# Side-chain replacements in a minibinder against a TGS domain-containing protein

Target, a TGS domain-containing protein from an Alphaproteobacteria bacterium: MKDIGLNKTGINKLIREGYDLLKLETFFTSGPKESRAWTIKKNTPAPKAASIIHTDFEKNFIRAEAVTCEDFIKYGSAEKCKENGKLRIEGKDYVVKDGDVLYFRVNP

Starting binder, 70 residues with three helices: MSEKTKRQFKAFLLLREARQIARKTGDPEAFLQAIERLYAFLDSYPESELSPYLRKLKKKPKRLIEKHYN

Backbone model:
Amino acid sequence: MKDIGLNKTGINKLIREGYDLLKLETFFTSGPKESRAWTIKKNTPAPKAASIIHTDFEKNFIRAEAVTCEDFIKYGSAEKCKENGKLRIEGKDYVVKDGDVLYFRVNP
Amino acid sequence: MSEKTKRQFKAFLLLREARQIARKTGDPEAFLQAIERLYAFLDSYPESELSPYLRKLKKKPKRLIEKHYN
């Protein structure tokens, strides 16, 4: 059935709730045993994104090592991505992109 | 890659496609159709086989379901 039956108020609520997903992004961390997905707001810089994993990572942030999810899927690991020239080094001003696979280097 | 990792990437790619459709077209019906593909994919697995990230993503507002399928 064509969904022209929603009035403007009902459509606006559905759009608002659905559009909250548009304000969010996902990044991944990949370790030897598993990859994890993390939700952040759009326009989140790398140190703030790191704080989602552990609160100390923001103030201890050194850099992020990043690959795209496409390259990670294609090459199978971050190490293979590095061997193929796909790993990027990103600093504290880097805004995390939707689908980034990240490894955060932090001070101990 | 493990099956859990592949499942997370597949779900994410469907989510990102839906976000891109909404941003490019601004069409709420196109967005809802794309997000329904994500929910259909997630519904093909029991909740026990979904990561915490995917379980949170699988939740739909009840009103979206009722309004979309009226």
């Amino acid at each position: 059935m064509k969904d022209i039956g929603l009035n403007k108020t009902g459509i606006n609520k559905l759009i608002r709730e659905g559009y909250d997903l548009l304000k969010l992004e996902t990044f991944f961390t990949s370790g030897p045993k598993e990859s994890r997905a993390w939700t952040i707001k759009k326009n989140t810089p790398a140190p703030k994104a790191a704080s989602i994993i552990h609160t100390d990572f923001e103030k201890n942030f050194i850099r992020a090592e990043a690959v795209t999810c496409e390259d990670f899927i294609k090459y199978g690991s971050a190490e293979k991505c590095k061997e193929n020239g796909k790993l990027r080094i990103e600093g504290k001003d880097y805004v995390v992109k939707d689908g980034d696979v990240l490894y955060f280097r932090v001070n101990p | 890659m493990s099956e859990k990792t592949k499942r997370q990437f597949k779900a994410f790619l469907l989510l990102r496609e839906a976000r891109q459709i909404a941003r490019k077209t601004g069409d709420p019906e196109a967005f809802l159709q794309a997000i329904e593909r994500l929910y259909a994919f997630l519904d093909s697995y029991p909740e026990s086989e979904l990561s915490p990230y995917l379980r949170k993503l699988k939740k739909k507002p009840k009103r979206l379901i009722e309004k979309h399928y009226n």

The site combined a helical face of the target, bearing L14, E17, G18, L21 and L22, with a largely hydrophobic patch around T26, F28, C69 and I73. Binder helix 1 initially placed F9 and F12 on this patch, while its R16 and R19 paired with target E70 and D98, respectively. Binder F31 in helix 2 covered target G18, and binder Y53 in helix 3 hydrogen-bonded to target T26.

All structures and outcomes came from computation, not from measurement. Each mutant was compared with its parent, the best design up to that point.

## R16→N, P61→A, L64→V and K67→R

This mutant ranked lower than the starting design. Asparagine at binder position 16 gave up the salt bridge to target E70, while R67 in helix 3 formed one with target E17. Binder A61 and V64 made little or no contact, and the pose shifted. The new bridge may not have compensated for the old.

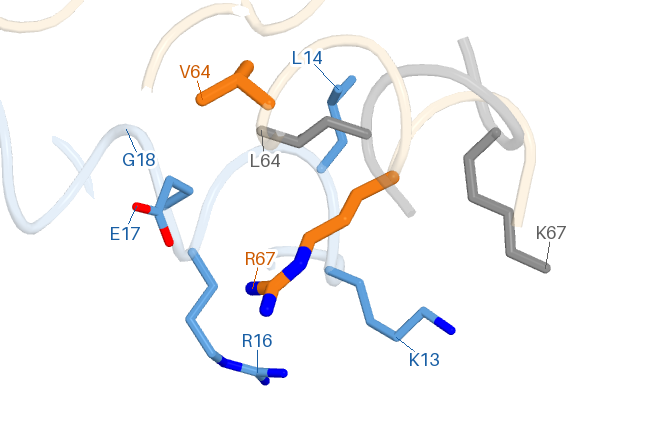
K67→R and L64→V near target K13, L14, R16, E17 and G18, with the parent overlaid on the new pose (old side chains gray, new orange, target residues blue). Each close-up shows one of several predicted models, with close polar atoms joined by dashes; the text goes by what most predictions agree on, which may be fewer bonds.

## Q8→L and A22→V

Predicted binding was improved by these helix 1 replacements, and the mutant became the parent. Binder Q8 had hydrogen-bonded to the backbone of target S35, whereas leucine lay across target F28, S35, R36 and A37. Binder V22 kept alanine's contact with target L22 and also reached G18. Both plausibly buried more nonpolar surface, although neither was tested alone.

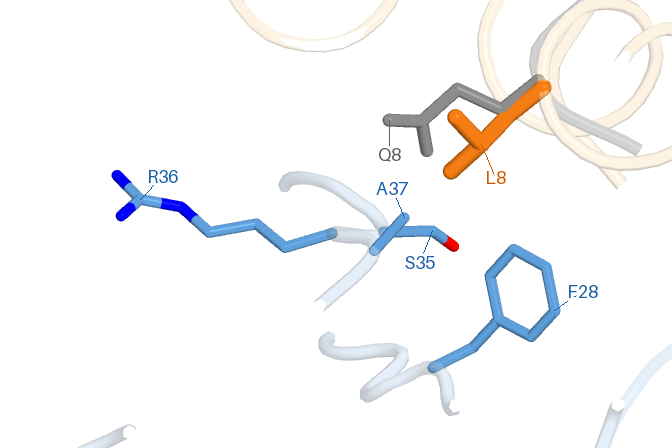
Q8→L beside target F28, S35, R36 and A37.

## A18→V, F31→Y, L32→V and K67→R

The predicted effect was negative, so the parent was kept. In helix 2, binder Y31 lost phenylalanine's contact with target L21, and the shorter V32 withdrew from target L6 and L14. Binder V18 only grazed the target, and R67 found no lasting partner. Poorer coverage of the helical face may have caused the loss.

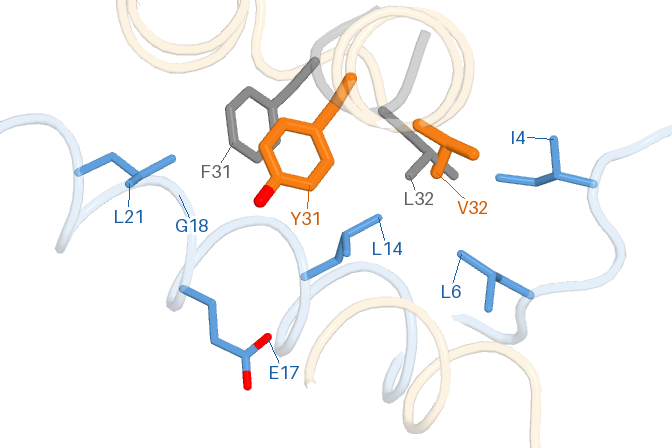
F31→Y and L32→V with target I4, L6, L14, E17, G18 and L21.

## T5→V, F12→Q, Y39→R and K67→F

This combination ranked far lower and could not be placed reliably on the target. In the parent, binder T5 had hydrogen-bonded to target S35, and binder F12 had covered target T26, F28, C69, D98 and G99. Removing that hydroxyl and ring probably mattered more than altering the peripheral positions 39 and 67.

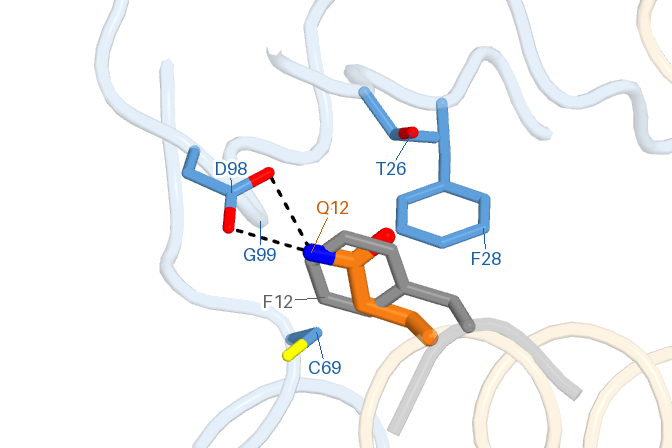
F12→Q with target T26, F28, C69, D98 and G99.

## R19→M and Y53→F

A large predicted loss followed from this pair. Binder R19 had formed a salt bridge with target D98 and hydrogen bonds to the backbone of L21 and L24; methionine offered only nonpolar contact. Binder F53 remained against target A37 but lacked the hydroxyl that had bonded to T26. Hydrophobic contact apparently could not substitute for these polar interactions.

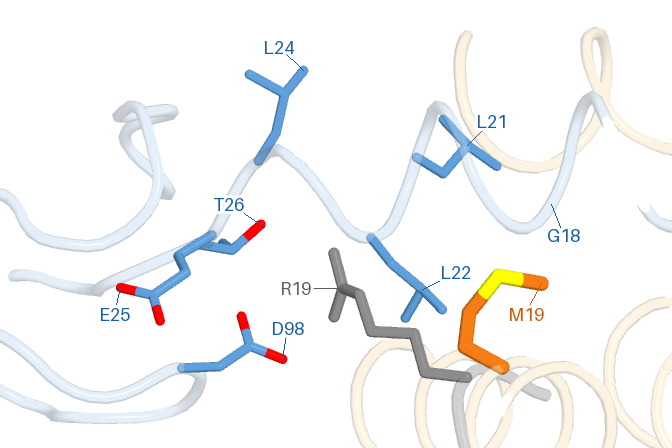
R19→M among target G18, L21, L22, L24 and D98.

## L13→F and R19→K

The mutant ranked higher, and both replacements were carried forward. In helix 1, F13 settled against target C69 and I73, which leucine had scarcely reached. Binder K19 preserved the bridge to target D98 and the backbone bond to L24, though not that to L21. Binder R23 also no longer lay near the like-charged target K42. Added burial with a conserved charge was a plausible explanation.

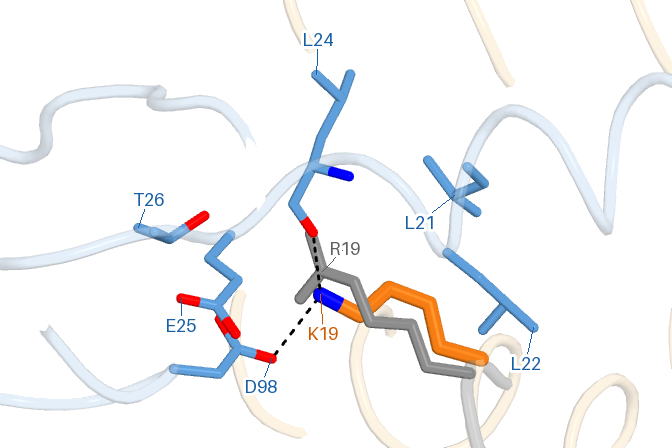
R19→K beside target L21, L22, L24 and D98.

## D27→W, L32→M, Y53→V and K60→L

Predicted binding was much weaker. None of the new side chains engaged the target consistently, so binder position 53 lost target T26 and A37, and position 32 lost target L14. The binder shifted, and its F31 left target L14 and L21, suggesting a broader loosening of the interface.

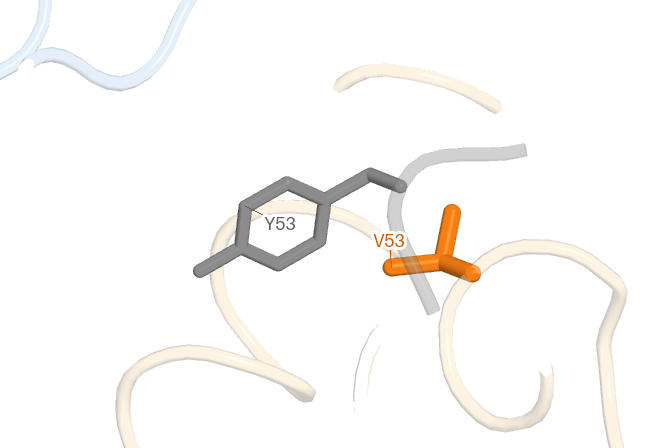
Y53→V, with the parent overlaid on the new pose and no target residue near enough to draw.

## F9→M and K19→H

These helix 1 replacements sharply reduced predicted binding and left no dependable pose. Binder F9 had nestled among target F28, C69, F72, I73 and V101, where flexible methionine may have fitted less well. Histidine, shorter than lysine and mostly neutral, was unlikely to maintain the bridge to target D98.

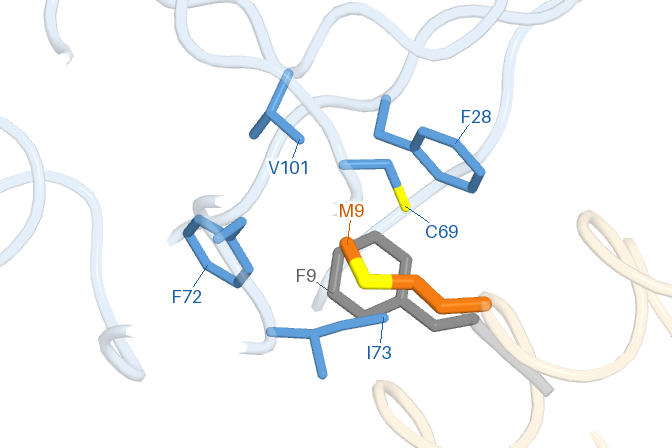
F9→M with target F28, C69, F72, I73 and V101.

## R16→L and K19→Q

The predicted effect was strongly negative. Both replacements removed positive charges from helix 1 that had paired with target E70 and D98. The mutant's placement was uncertain, so a need for these charges could only be inferred from the parent.

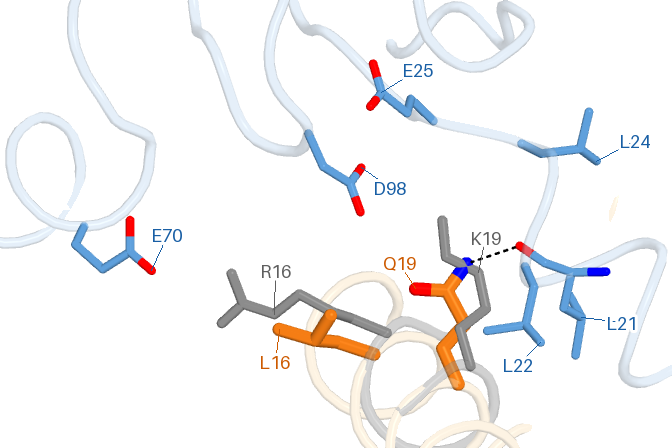
R16→L and K19→Q with target L21, L22, L24, E70 and D98.

## K19→V and Y53→L

This mutant ranked far below the parent. Both aliphatic side chains rested on target L21 in a shifted pose, without the former polar bonds to target L24, D98 and T26. Binder R16 picked up a bridge to target D98, which apparently did not make up the difference.

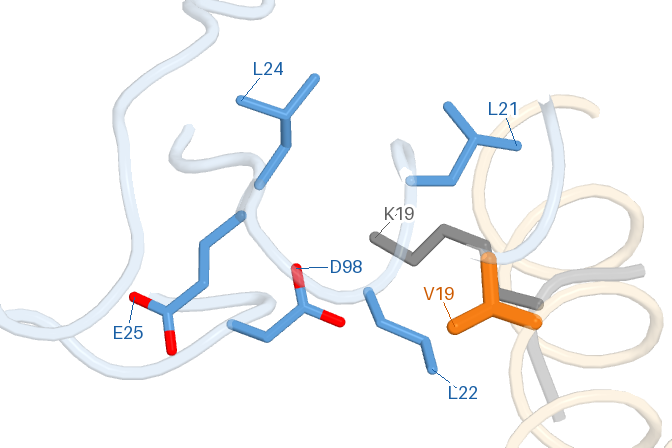
K19→V near target L21, L22, L24, E25 and D98.

## L8→D, F9→Y, R16→M and K19→Y

Predicted binding was greatly reduced, and no credible pose emerged. Binder D8 and Y9 brought a charge and a hydroxyl to positions that had faced the hydrophobic patch, while M16 and Y19 could not form salt bridges with target E70 and D98. Any of these could have contributed.

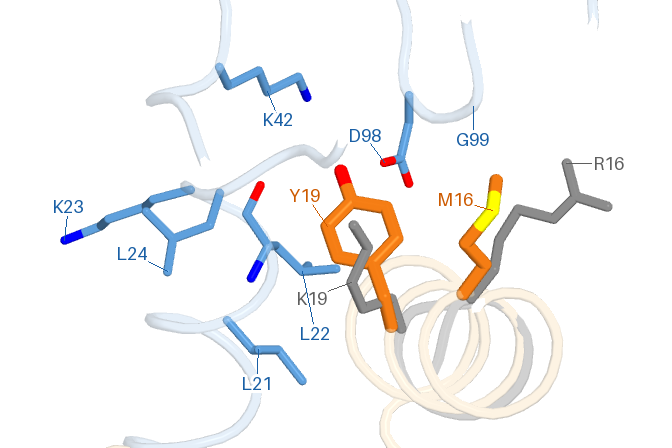
R16→M and K19→Y, overlaid on the parent's pose, near target L21, L22, L24, K42 and D98.

## R37→K, S51→N, K60→M and L64→I

This set brought a predicted gain and became the parent. In helix 3, M60 rested against target L21, which lysine had only brushed, while I64 kept contact with target E17 but not L14. Binder K37 stayed off the interface, and N51, in a loop, skimmed target S35. Methionine may have suited its leucine neighbour better, but its contribution was not isolated.

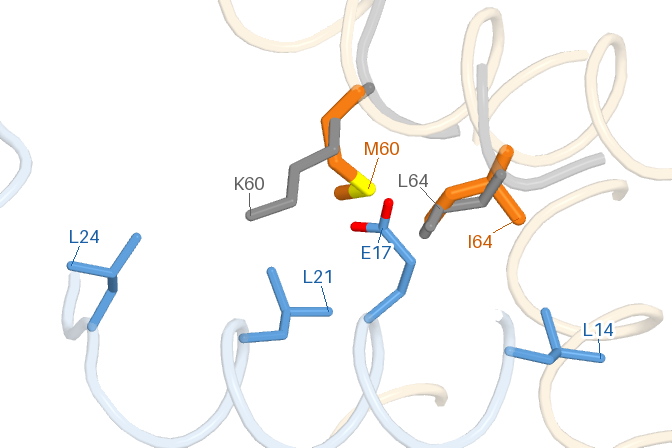
K60→M and L64→I beside target L14, E17, L21 and L24.

## M1→N, L8→A, F12→L and Y53→H

The result was a large predicted loss, with no reliable pose. The parent's residues at these positions had covered a surface running from target I73 across F28 to T26 and A37. Smaller or more polar side chains probably covered it less fully.

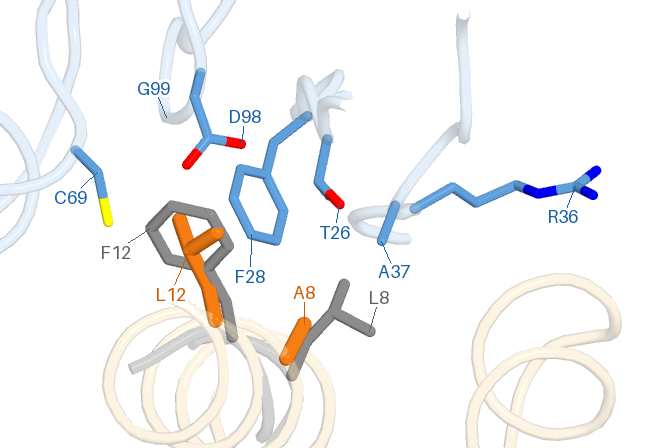
L8→A and F12→L with target T26, F28, R36, A37 and C69.

## F12→Y and V22→G

Predicted binding was far weaker with this pair. Binder Y12 retained the ring's contacts and added hydrogen bonds to target D98 and the G99 backbone. Binder G22, however, lost valine's contacts with target G18 and Y19 and hardly reached L22. Glycine may have left a gap and destabilized helix 1, although a cost of burying tyrosine's hydroxyl could not be excluded.

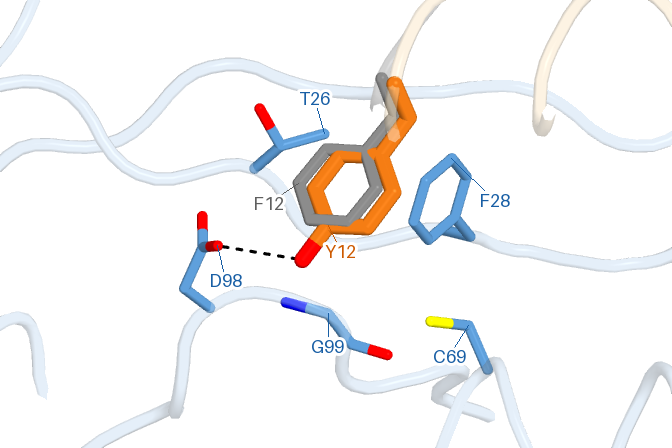
F12→Y among target T26, F28, C69, D98 and G99.

## F13→M, V22→G, L32→F and Y53→I

This mutant ranked much lower. Binder M13 and G22 made only glancing contacts, and I53 traded target T26 and A37 for L21 and T39. Binder F32 moved from target L14 to I15 and G18 as the pose shifted. The new contacts seemingly failed to offset the lost packing and hydrogen bond.

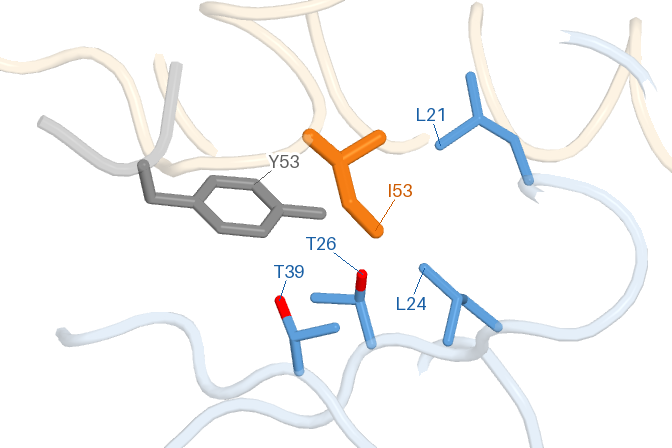
Y53→I near target L21, L24, T26 and T39, with the parent overlaid on the new pose.

## T5→Y and K19→H

The predicted effect was strongly negative, and the pose was unresolved. Bulky tyrosine may not have fitted where binder T5 had bonded to target S35, and histidine at position 19 again probably sacrificed the bridge to target D98.

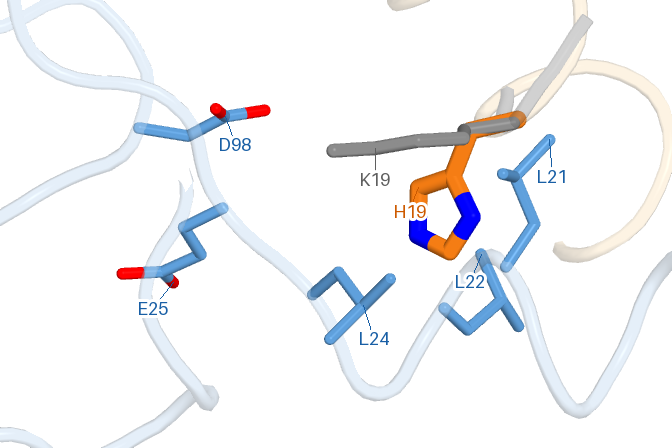
K19→H, overlaid on the parent's pose, near target L21, L22, L24, E25 and D98.

## The resulting design and the target's preferences

The best design carried Q8→L, L13→F, R19→K, A22→V, R37→K, S51→N, K60→M and L64→I. It ranked far higher than the start, with a confidently predicted interface.

Its sequence: MSEKTKRLFKAFFLLREAKQIVRKTGDPEAFLQAIEKLYAFLDSYPESELNPYLRKLKKMPKRIIEKHYN

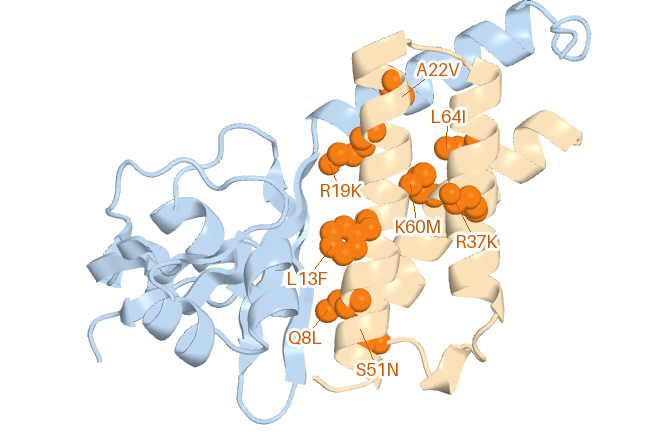
The final complex, with the target pale blue, the binder pale orange and side chains differing from the start as orange spheres.

The predictions favored a binder whose helix 1 carried most of the interface, with leucine at 8 and phenylalanines at 9, 12 and 13 over the patch around target F28, C69 and I73, and valine at 22 against target G18 and L22. They also favored long, positive side chains at binder positions 16 and 19, opposite target E70 and D98, and hydroxyls on binder T5 and Y53 for target S35 and T26. Nonpolar binder F31, L32 and M60 covered target L14 and L21, while binder R63 and K67 paired with target E17.

Since replacements always came in groups, these assignments remained inferences. The changes to avoid, by prediction, were neutralizing binder position 16 or 19, removing Y53, placing glycine at 22, and making the hydrophobic anchors smaller or more polar.